Target sequence, a HicB-like antitoxin domain-containing protein from Sphingomonadaceae: MTHYIGVVHKDADSSYGIAFPDLPGCFSAGESLAELERNAIEALELFLDGEDVEAFPASDMTDIRAGLPEDDQGAMLMAVPFVRSGGRTVRVNFTVDAATLAAIDAAAKRRKLSRSAFLVSAAHNEMSGAH

Starting design, an antibody Fv: VH: EVQLVQSGAEVKKPGASVKVSCKASGYTYQKSFIYWVRQAPGQGLEWIGEIRTKRGKTNFNEKFKSRATLTVDTSTSTAYLELSSLRSEDTAVYYCARIRKEIYWGQGTLVTVSS VL: DIQMTQSPSSLSASVGDRVTITCKASQNIFNQVAWFQQKPGKAPKGLIRSANILLSGVPSRFSGSGSGTDFTLTISSLQPEDFATYYCQQLYRLPFTFGQGTKVEIK

Here is the predicted structure of the unmutated complex.
């Protein structure tokens, strides 16, 4: 799991702010540090949605701290996880007649696959034009 | 490819409000930050604020915070800047921009404030 | 606010010249700089992000360098279409301020 190091600032309006040296323009804010962390996780998700994380290499905390400007010497650093949304299994439901379901299960069994594995394989074949 | 299309030019009197729109093109739903910038005639660029398209969370340049409102209509992929209590110094071209790996700008909206 | 100071404010150069524009931040902003080109009557166009990464469709004669407080945009061989005003912007701390601009005129 990739973590990006955020530099935490006190906002002029008394809110906390967080900026990410490795992600130009990715900024978040919150009324408390707990809220800031939740909002920062969302900010990473929005900023990196559809992006290759290798285009934005994460620096470690030591490098970020060594590079802090004089005005940020007392700044808190926060390691914020980037949560990949595209790698999670999602529960889905279908409606299908019983005879068709029995045929699906029989075909899956012949290939020694679960129902889910068979359906995913069949959908992949259809999307790639295998008929 | 993302395209940002803004609403047309506006002429307003001092004390009025203006609402500028910024629509993302096509089917593409924006999951990003939309920020707003203005440019007075013959002047440089000034950052106004930003909004997250997912939940409408905003951050502002303090200069505009009391008068600016940023909103998003996710069903139409359209972001809005509303600026109230207009003054003559608010005369500017207002731009929206989308910042991610690539950077896209709207074409700009001229707002003229005159008595 | 972080101030971004560009130098020079304007310049005149001939086609084929190497042009260098500098931008200085009032504090360390790591590599959190973008560069933009703006032609008269048009919206800004992105050139460089993260101080040195060229955006898609931008000619290879443009390059960026620097980190910390000192940043440079270079045009290796100036072309007639490069007549424009150039801006840097810091993207490290709100508000995301711009430099005052550098106008490039072709002799």
């Amino acid at each position: 799991m990739t973590h990006y190091i955020g530099v935490v600032h006190k906002d002029a309006d008394s809110s906390y702010g967080i900026a990410f040296p490795d992600l130009p323009g990715c900024f978040s804010a919150g009324e408390s540090l707990a809220e800031l962390e939740r909002n920062a996780i969302e900010a990473l998700e929005l900023f990196l949605d559809g992006e290759d994380v290798e285009a934005f290499p994460a620096s470690d905390m030591t490098d970020i701290r060594a590079g802090l400007p004089e005005d940020d010497q007392g700044a808190m650093l926060m390691a914020v996880p980037f949560v990949r949304s595209g790698g999670r299994t999602v529960r889905v439901n279908f409606t299908v007649d019983a005879a068709t379901l029995a045929a699906i299960d029989a075909a899956a069994k012949r290939r020694k696959l679960s129902r889910s594995a068979f359906l995913v394989s069949a959908a992949h074949n259809e999307m790639s034009g295998a008929h | 490819e993302v395209q940002l299309v803004q609403s047309g030019a506006e002429v307003k009197k001092p004390g009025a409000s203006v609402k500028v729109s910024c629509k993302a093109s096509g089917y593409t739903y924006q999951k990003s930050f939309i920020y707003w910038v203005r440019q007075a005639p013959g002047q440089g660029l000034e950052w106004i604020g930003e909004i997250r398209t997912k939940r409408g969370k905003t951050n502002f340049n303090e200069k505009f915070k009391s008068r600016a409102t940023l909103t998003v209509d996710t069903s139409t992929s359209t972001a809005y800047l509303e600026l109230s209590s207009l003054r003559s110094e608010d005369t500017a071209v207002y731009y929206c921009a989308r910042i991610r790996k690539e950077i896209y700008w709207g074409q700009g909206t001229l707002v003229t404030v005159s008595s | 606010d972080i101030q971004m100071t560009q130098s020079p404010s304007s310049l005149s150069a001939s086609v084929g010249d190497r042009v260098t524009i500098t931008c200085k931040a009032s504090q360390n902003i790591f590599n959190q700089v973008a560069w933009f080109q703006q032609k008269p009557g048009k919206a800004p166009k992105g050139l460089i992000r993260s101080a040195n990464i060229l955006l898609s469709g931008v000619p290879s004669r443009f390059s960026g360098s620097g980190s910390g407080t000192d940043f440079t945009l270079t045009i290796s061989s100036l072309q007639p279409e490069d007549f424009a005003t150039y801006y840097c912007q810091q993207l490290y701390r709100l508000p995301f301020t711009f430099g005052q601009g550098t106008k490039v005129e072709i002799k």

Numbering is sequential along each chain, and antibody residues are labelled heavy or light. All structures are predicted, and every statement about binding rests on scoring their interfaces rather than on measurement.

In the starting model, the heavy chain covers a target helix bearing hydrophobic A43, L46 and F47, and forms salt bridges with the target's nearby E42, E45, D49 and E51. The light chain lies over the target loop containing P21, P24 and G25, and extends to target H9, A19, F27 and the stretch from G67 to D72. Both chains touch target F56.

Round 1 tests light L91W in CDR-L3, and predicted affinity falls relative to the starting design. The leucine rests against target P24 and G25, and its backbone forms a hydrogen bond with the backbone of G25. With tryptophan, no reliable binding arrangement emerges. The two backbones lie close together here, probably leaving too little room for an indole ring.

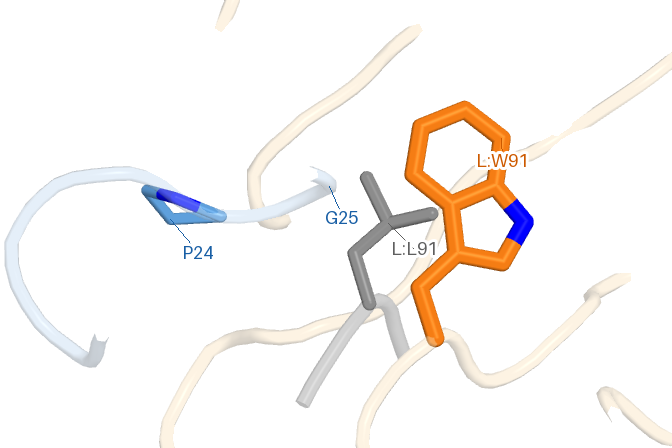
Light L91W near target P24 and G25, with the old side chain in gray, the new one in orange and target residues in blue. Throughout, dashed lines are the polar contacts of just the one model drawn; the text counts only contacts that most of the models share.

In round 2, light L91Y is also predicted to bind more weakly than the starting design. Its placement on the target is uncertain, so the fate of the contacts with target P24 and G25 is unknown. Together, the two aromatic substitutions suggest that the smaller, aliphatic leucine fits this loop better.

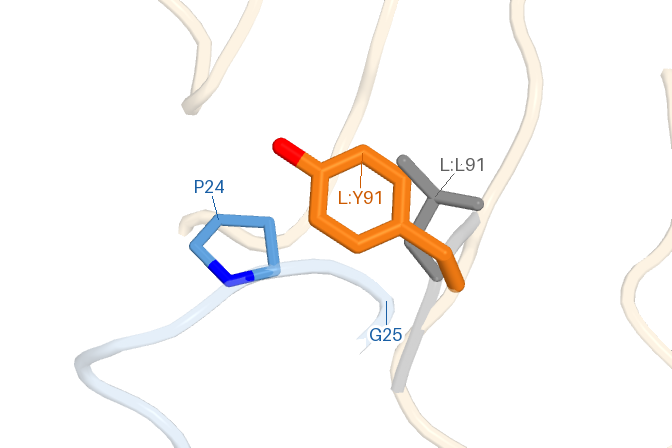
Light L91Y, laid onto the earlier design's pose, with target P24 and G25.

Round 3 introduces light Q32R in CDR-L1, and computed binding goes down. The glutamine forms hydrogen bonds to the backbone of target F20 and P21 while touching P21 and P24. The arginine variant yields no dependable model of the complex. Arginine can also donate hydrogen bonds, but its extra length and charge may be hard to accommodate against this proline-containing loop.

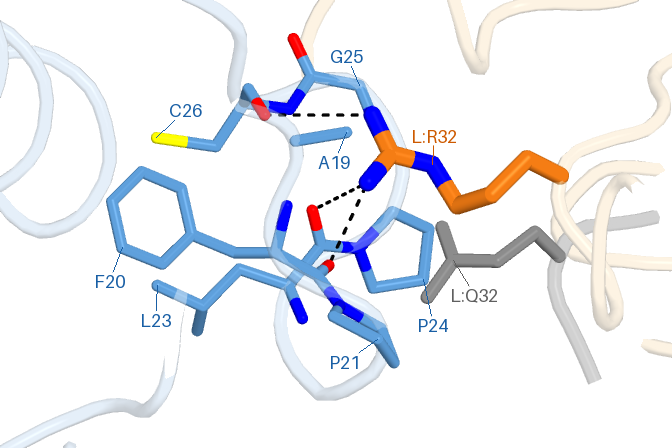
Light Q32R beside target A19, F20, P21 and L23 through C26.

Light Q32Y, in round 4, is inferior to the starting design by the score. Tyrosine replaces the flexible amide that reaches the target backbone at F20 and P21 with a rigid ring, whose contacts cannot be assigned reliably. As with arginine, excess bulk is a plausible cause.

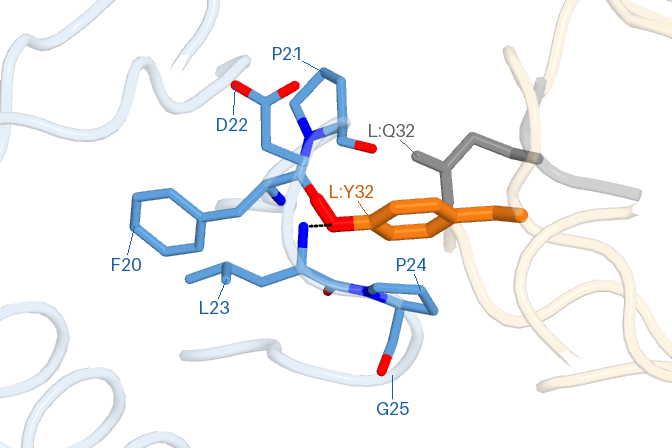
Light Q32Y and the target loop from F20 to G25.

With light F30Q in round 5, predicted affinity falls. This CDR-L1 phenylalanine lies against target P21, G67, L68 and P69, bridging two segments of a largely nonpolar surface. The glutamine variant cannot be positioned with confidence. A polar amide is likely a poor replacement for a ring there, since burying it costs favorable interactions with water.

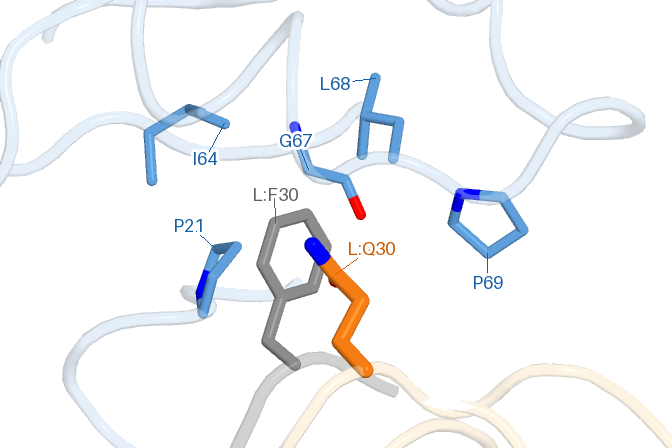
Light F30Q among target P21, I64, G67, L68 and P69.

Round 6 makes heavy F33L in CDR-H1, which is predicted to bind more weakly than the starting design. The phenylalanine covers A43, L46 and F47 on the target helix, whereas the leucine variant has no well-defined binding mode. Because both side chains are hydrophobic, the result suggests that the ring's size or flat shape matters too.

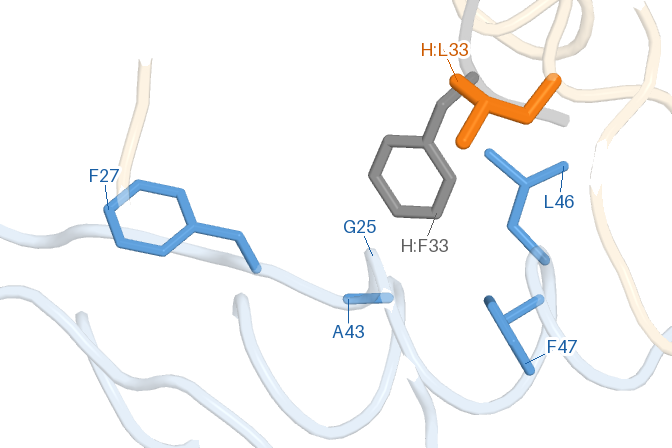
Heavy F33L with target G25, F27, A43, L46 and F47.

Light F30V follows in round 7, and computed binding goes down. The modelled complex is too uncertain to show what valine touches. Valine remains nonpolar but is probably too short to span target P21 and G67 through P69 as phenylalanine does. Read alongside the glutamine result, this points to a need for a broad hydrophobic side chain.

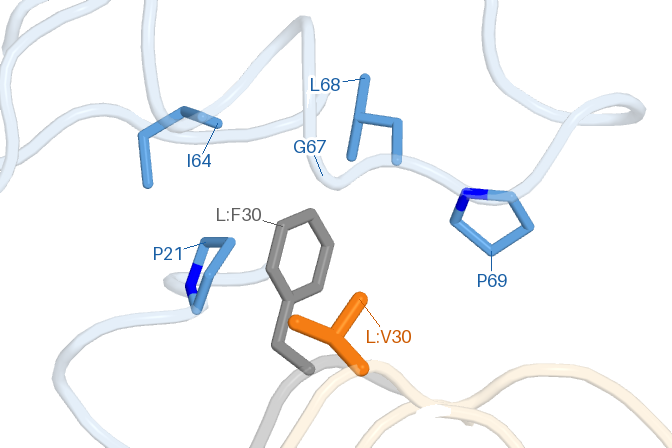
Light F30V next to target P21, I64 and G67 through P69.

In round 8, heavy K54L leaves predicted affinity about the same. The CDR-H2 lysine forms a salt bridge with target E45 and leans on L46. Leucine gives up the salt bridge, keeps the contact with target L46 and adds one with E42. The new packing may offset the lost charge pair, or that pair may contribute little. The starting design remains the best design so far.

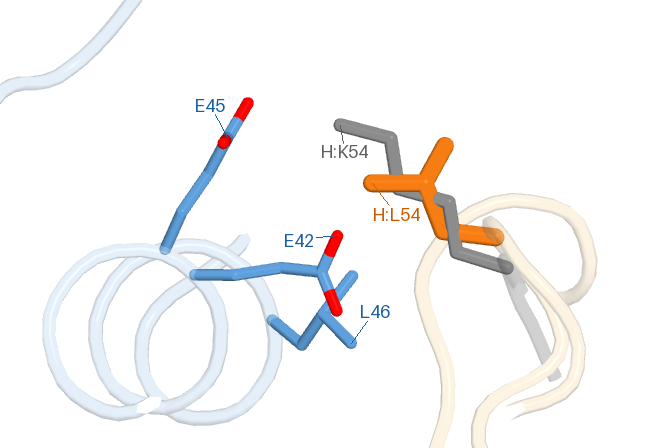
Heavy K54L alongside target E42, E45 and L46.

Round 9 tests heavy K101A in CDR-H3, and predicted affinity rises. The lysine lies against target E51 and F56 and makes a backbone hydrogen bond to E51, while alanine retains only the F56 contact in this model. Nearby, heavy R100 gains contact with target F47, and light R49 gains a hydrogen bond to the backbone of target A55. Removing the long side chain may let these neighbors settle closer to the target. This variant becomes the best design so far.

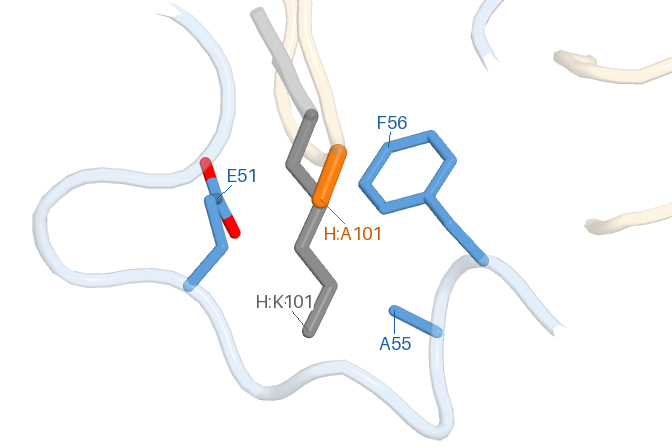
Heavy K101A with target E51, A55 and F56.

Light V33L, added to that design in round 10, is roughly level with it by the score. Neither valine nor leucine makes a consistent target contact from this CDR-L1 position, which fits the lack of effect from a conservative exchange. The substitution is not carried forward.

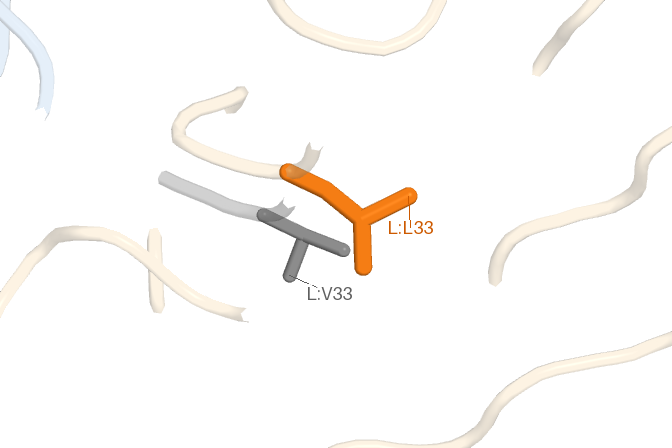
Light V33L, with no target residue close enough to be drawn.

In round 11, light Y92I is predicted to bind more weakly than the best design so far. The CDR-L3 tyrosine rests on target A19 in that design, and the isoleucine variant gives no trustworthy pose for comparison. A shorter, beta-branched side chain may fail to cover this part of the target strand, although the roles of the ring and its hydroxyl cannot be separated.

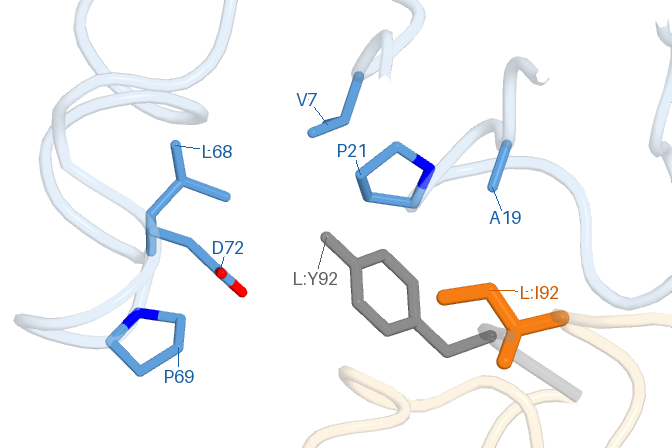
Light Y92I near target V7, A19, P21, L68, P69 and D72.

Round 12 introduces heavy S32L in CDR-H1, and computed binding is essentially unchanged. The serine only grazes target L46, and leucine has no lasting contact. Elsewhere, heavy K57 gains a salt bridge with target E42 and light Y92 reaches target P21. Meanwhile, heavy F33 loses contact with target A43, and heavy R52 loses hydrogen bonds to target S28 and the N39 backbone. These shifts may cancel out, and the serine is kept.

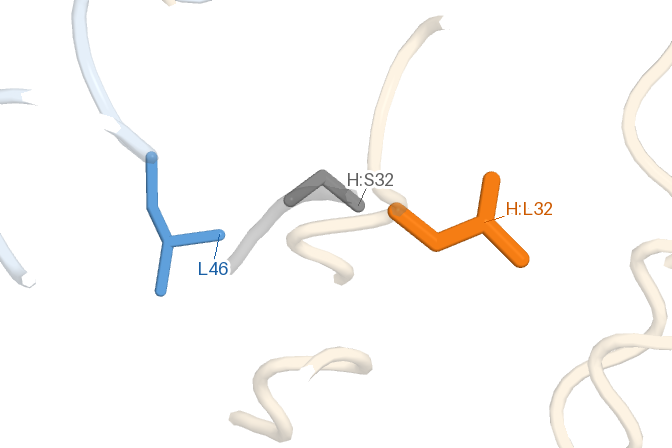
Heavy S32L beside target L46.

With light L94P in round 13, predicted affinity rises sharply. Leucine and proline both sit against target F27 from this CDR-L3 position. Light Y92 gains contact with target P21, while light R93 loses its salt bridge with target D72. These changes alone do not explain so large a gain. One possibility is that proline, by restricting the backbone, holds the loop in a shape suited to the target. The best design so far now carries heavy K101A + light L94P.

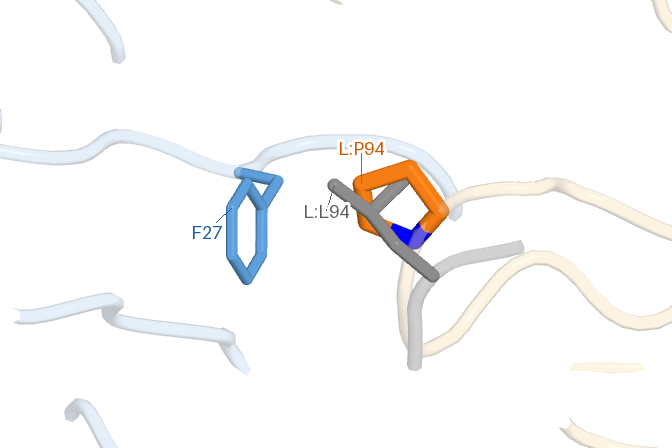
Light L94P and target F27.

Round 14 tests light R49I, a framework substitution, which is inferior by the score. The arginine forms a hydrogen bond to the backbone of target A55 and lies against F56. Isoleucine loses both interactions and touches target P24 instead. Its short, nonpolar side chain cannot donate a hydrogen bond, and the new contact apparently does not compensate.

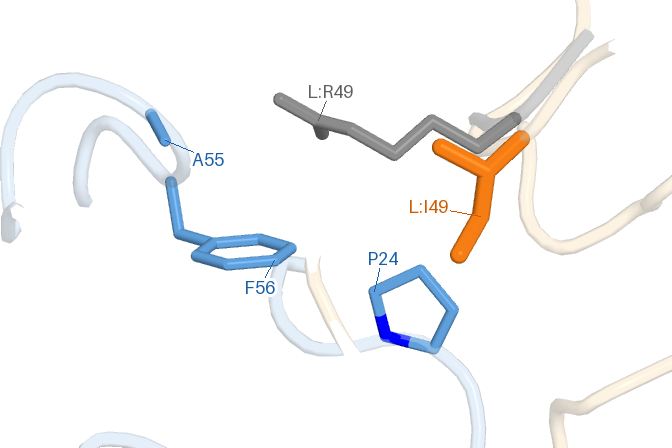
Light R49I with target P24, A55 and F56.

Heavy A101V is the substitution in round 15, and computed binding goes down. In the best design so far, the alanine touches target F56, and its backbone makes the hydrogen bond to target E51 seen earlier with lysine. Valine contacts both residues but lacks that bond. Since lysine and valine each press against target E51 and each fare worse than alanine, a small side chain seems to suit this position.

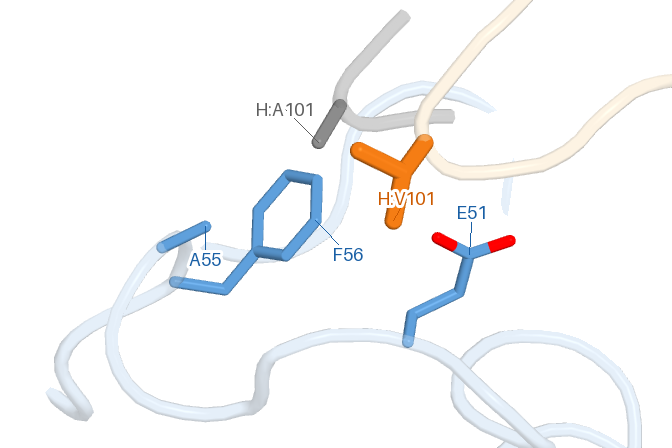
Heavy A101V near target E51, A55 and F56.

In round 16, light Q32S is predicted to bind much more tightly than the best design so far. Before the substitution, glutamine touches target P21 and P24 and forms a hydrogen bond to the P21 backbone. Serine keeps only the P24 contact, and heavy R52 loses its hydrogen bond to the backbone of target N39. The contacts therefore do not account for the gain. Relief of crowding is a reasonable inference, because the larger arginine and tyrosine both lower predicted affinity here. Light Q32S is carried forward.

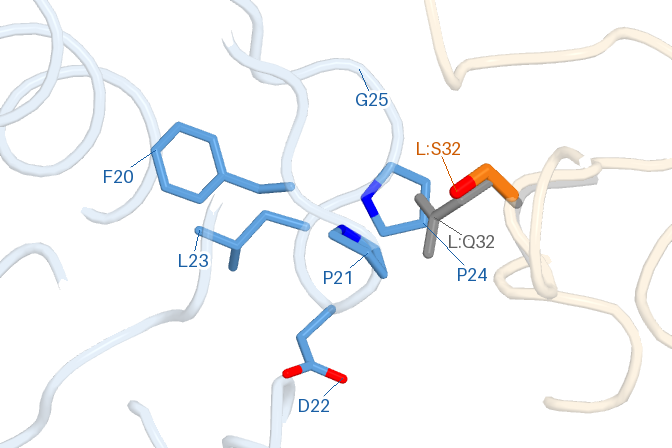
Light Q32S beside the target loop from F20 to G25.

Round 17 makes light P94R, and predicted affinity falls. Arginine still touches target F27, and heavy E50, heavy N59 and light F96 gain contacts with that residue. However, light R93 loses its contact with target F27, and heavy R100 loses its hydrogen bond to the backbone of target D49. The result fits the idea that proline helps by shaping the loop, since leucine and arginine both reach target F27 without matching it.

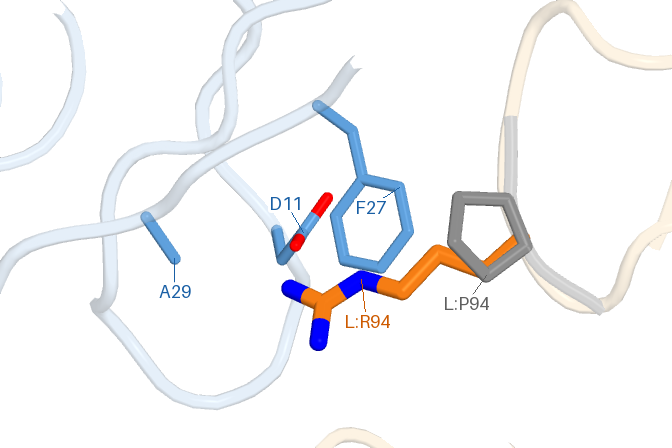
Light P94R with target D11, F27 and A29.

The best design overall carries heavy K101A + light Q32S + light L94P. It is far superior to the starting design by the score, and its interface is predicted with confidence.

Final design: VH: EVQLVQSGAEVKKPGASVKVSCKASGYTYQKSFIYWVRQAPGQGLEWIGEIRTKRGKTNFNEKFKSRATLTVDTSTSTAYLELSSLRSEDTAVYYCARIRAEIYWGQGTLVTVSS VL: DIQMTQSPSSLSASVGDRVTITCKASQNIFNSVAWFQQKPGKAPKGLIRSANILLSGVPSRFSGSGSGTDFTLTISSLQPEDFATYYCQQLYRPPFTFGQGTKVEIK

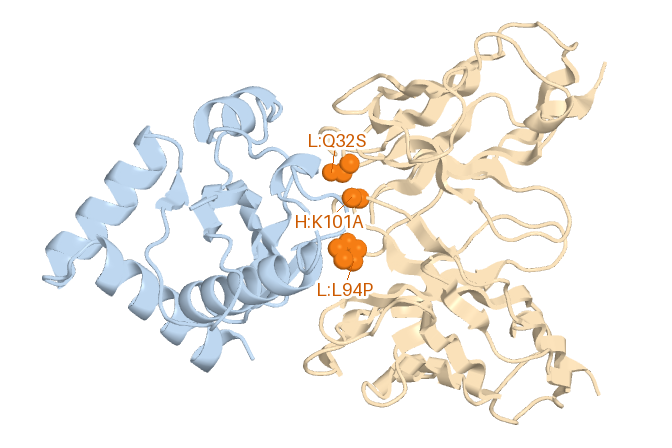
The whole final complex, with the target in pale blue, the binder in pale orange and the side chains that differ from the start as orange spheres.

For this target, the predictions favor aromatic side chains on its nonpolar patches. Heavy F33 covers target A43, L46 and F47; light F30 lies among target V7, P21, I64, G67 and L68; and light Y92 meets target A19 and P21. Arginines supply polar contacts around them. Light R49, which is preferred to isoleucine, bonds to the backbone of target A55 and rests on F56. In the final model, heavy R52 bonds to target F27, S28 and E42, and heavy R100 to the backbone of target F47 and D49, although neither arginine is tested by substitution.

Where the binder meets the target's loops, the predictions favor compact residues: serine at light 32 beside target P24, leucine rather than a large ring at light 91 against target P24 and G25, and alanine at heavy 101 next to target F56. They also favor proline at light 94, against target F27. Leucine is tolerated without benefit at heavy 32, heavy 54 and light 33. The changes to avoid, for predicted affinity, are added bulk at light 32, light 91 or heavy 101, and loss of the three aromatic anchors, the light 49 arginine or the light 94 proline.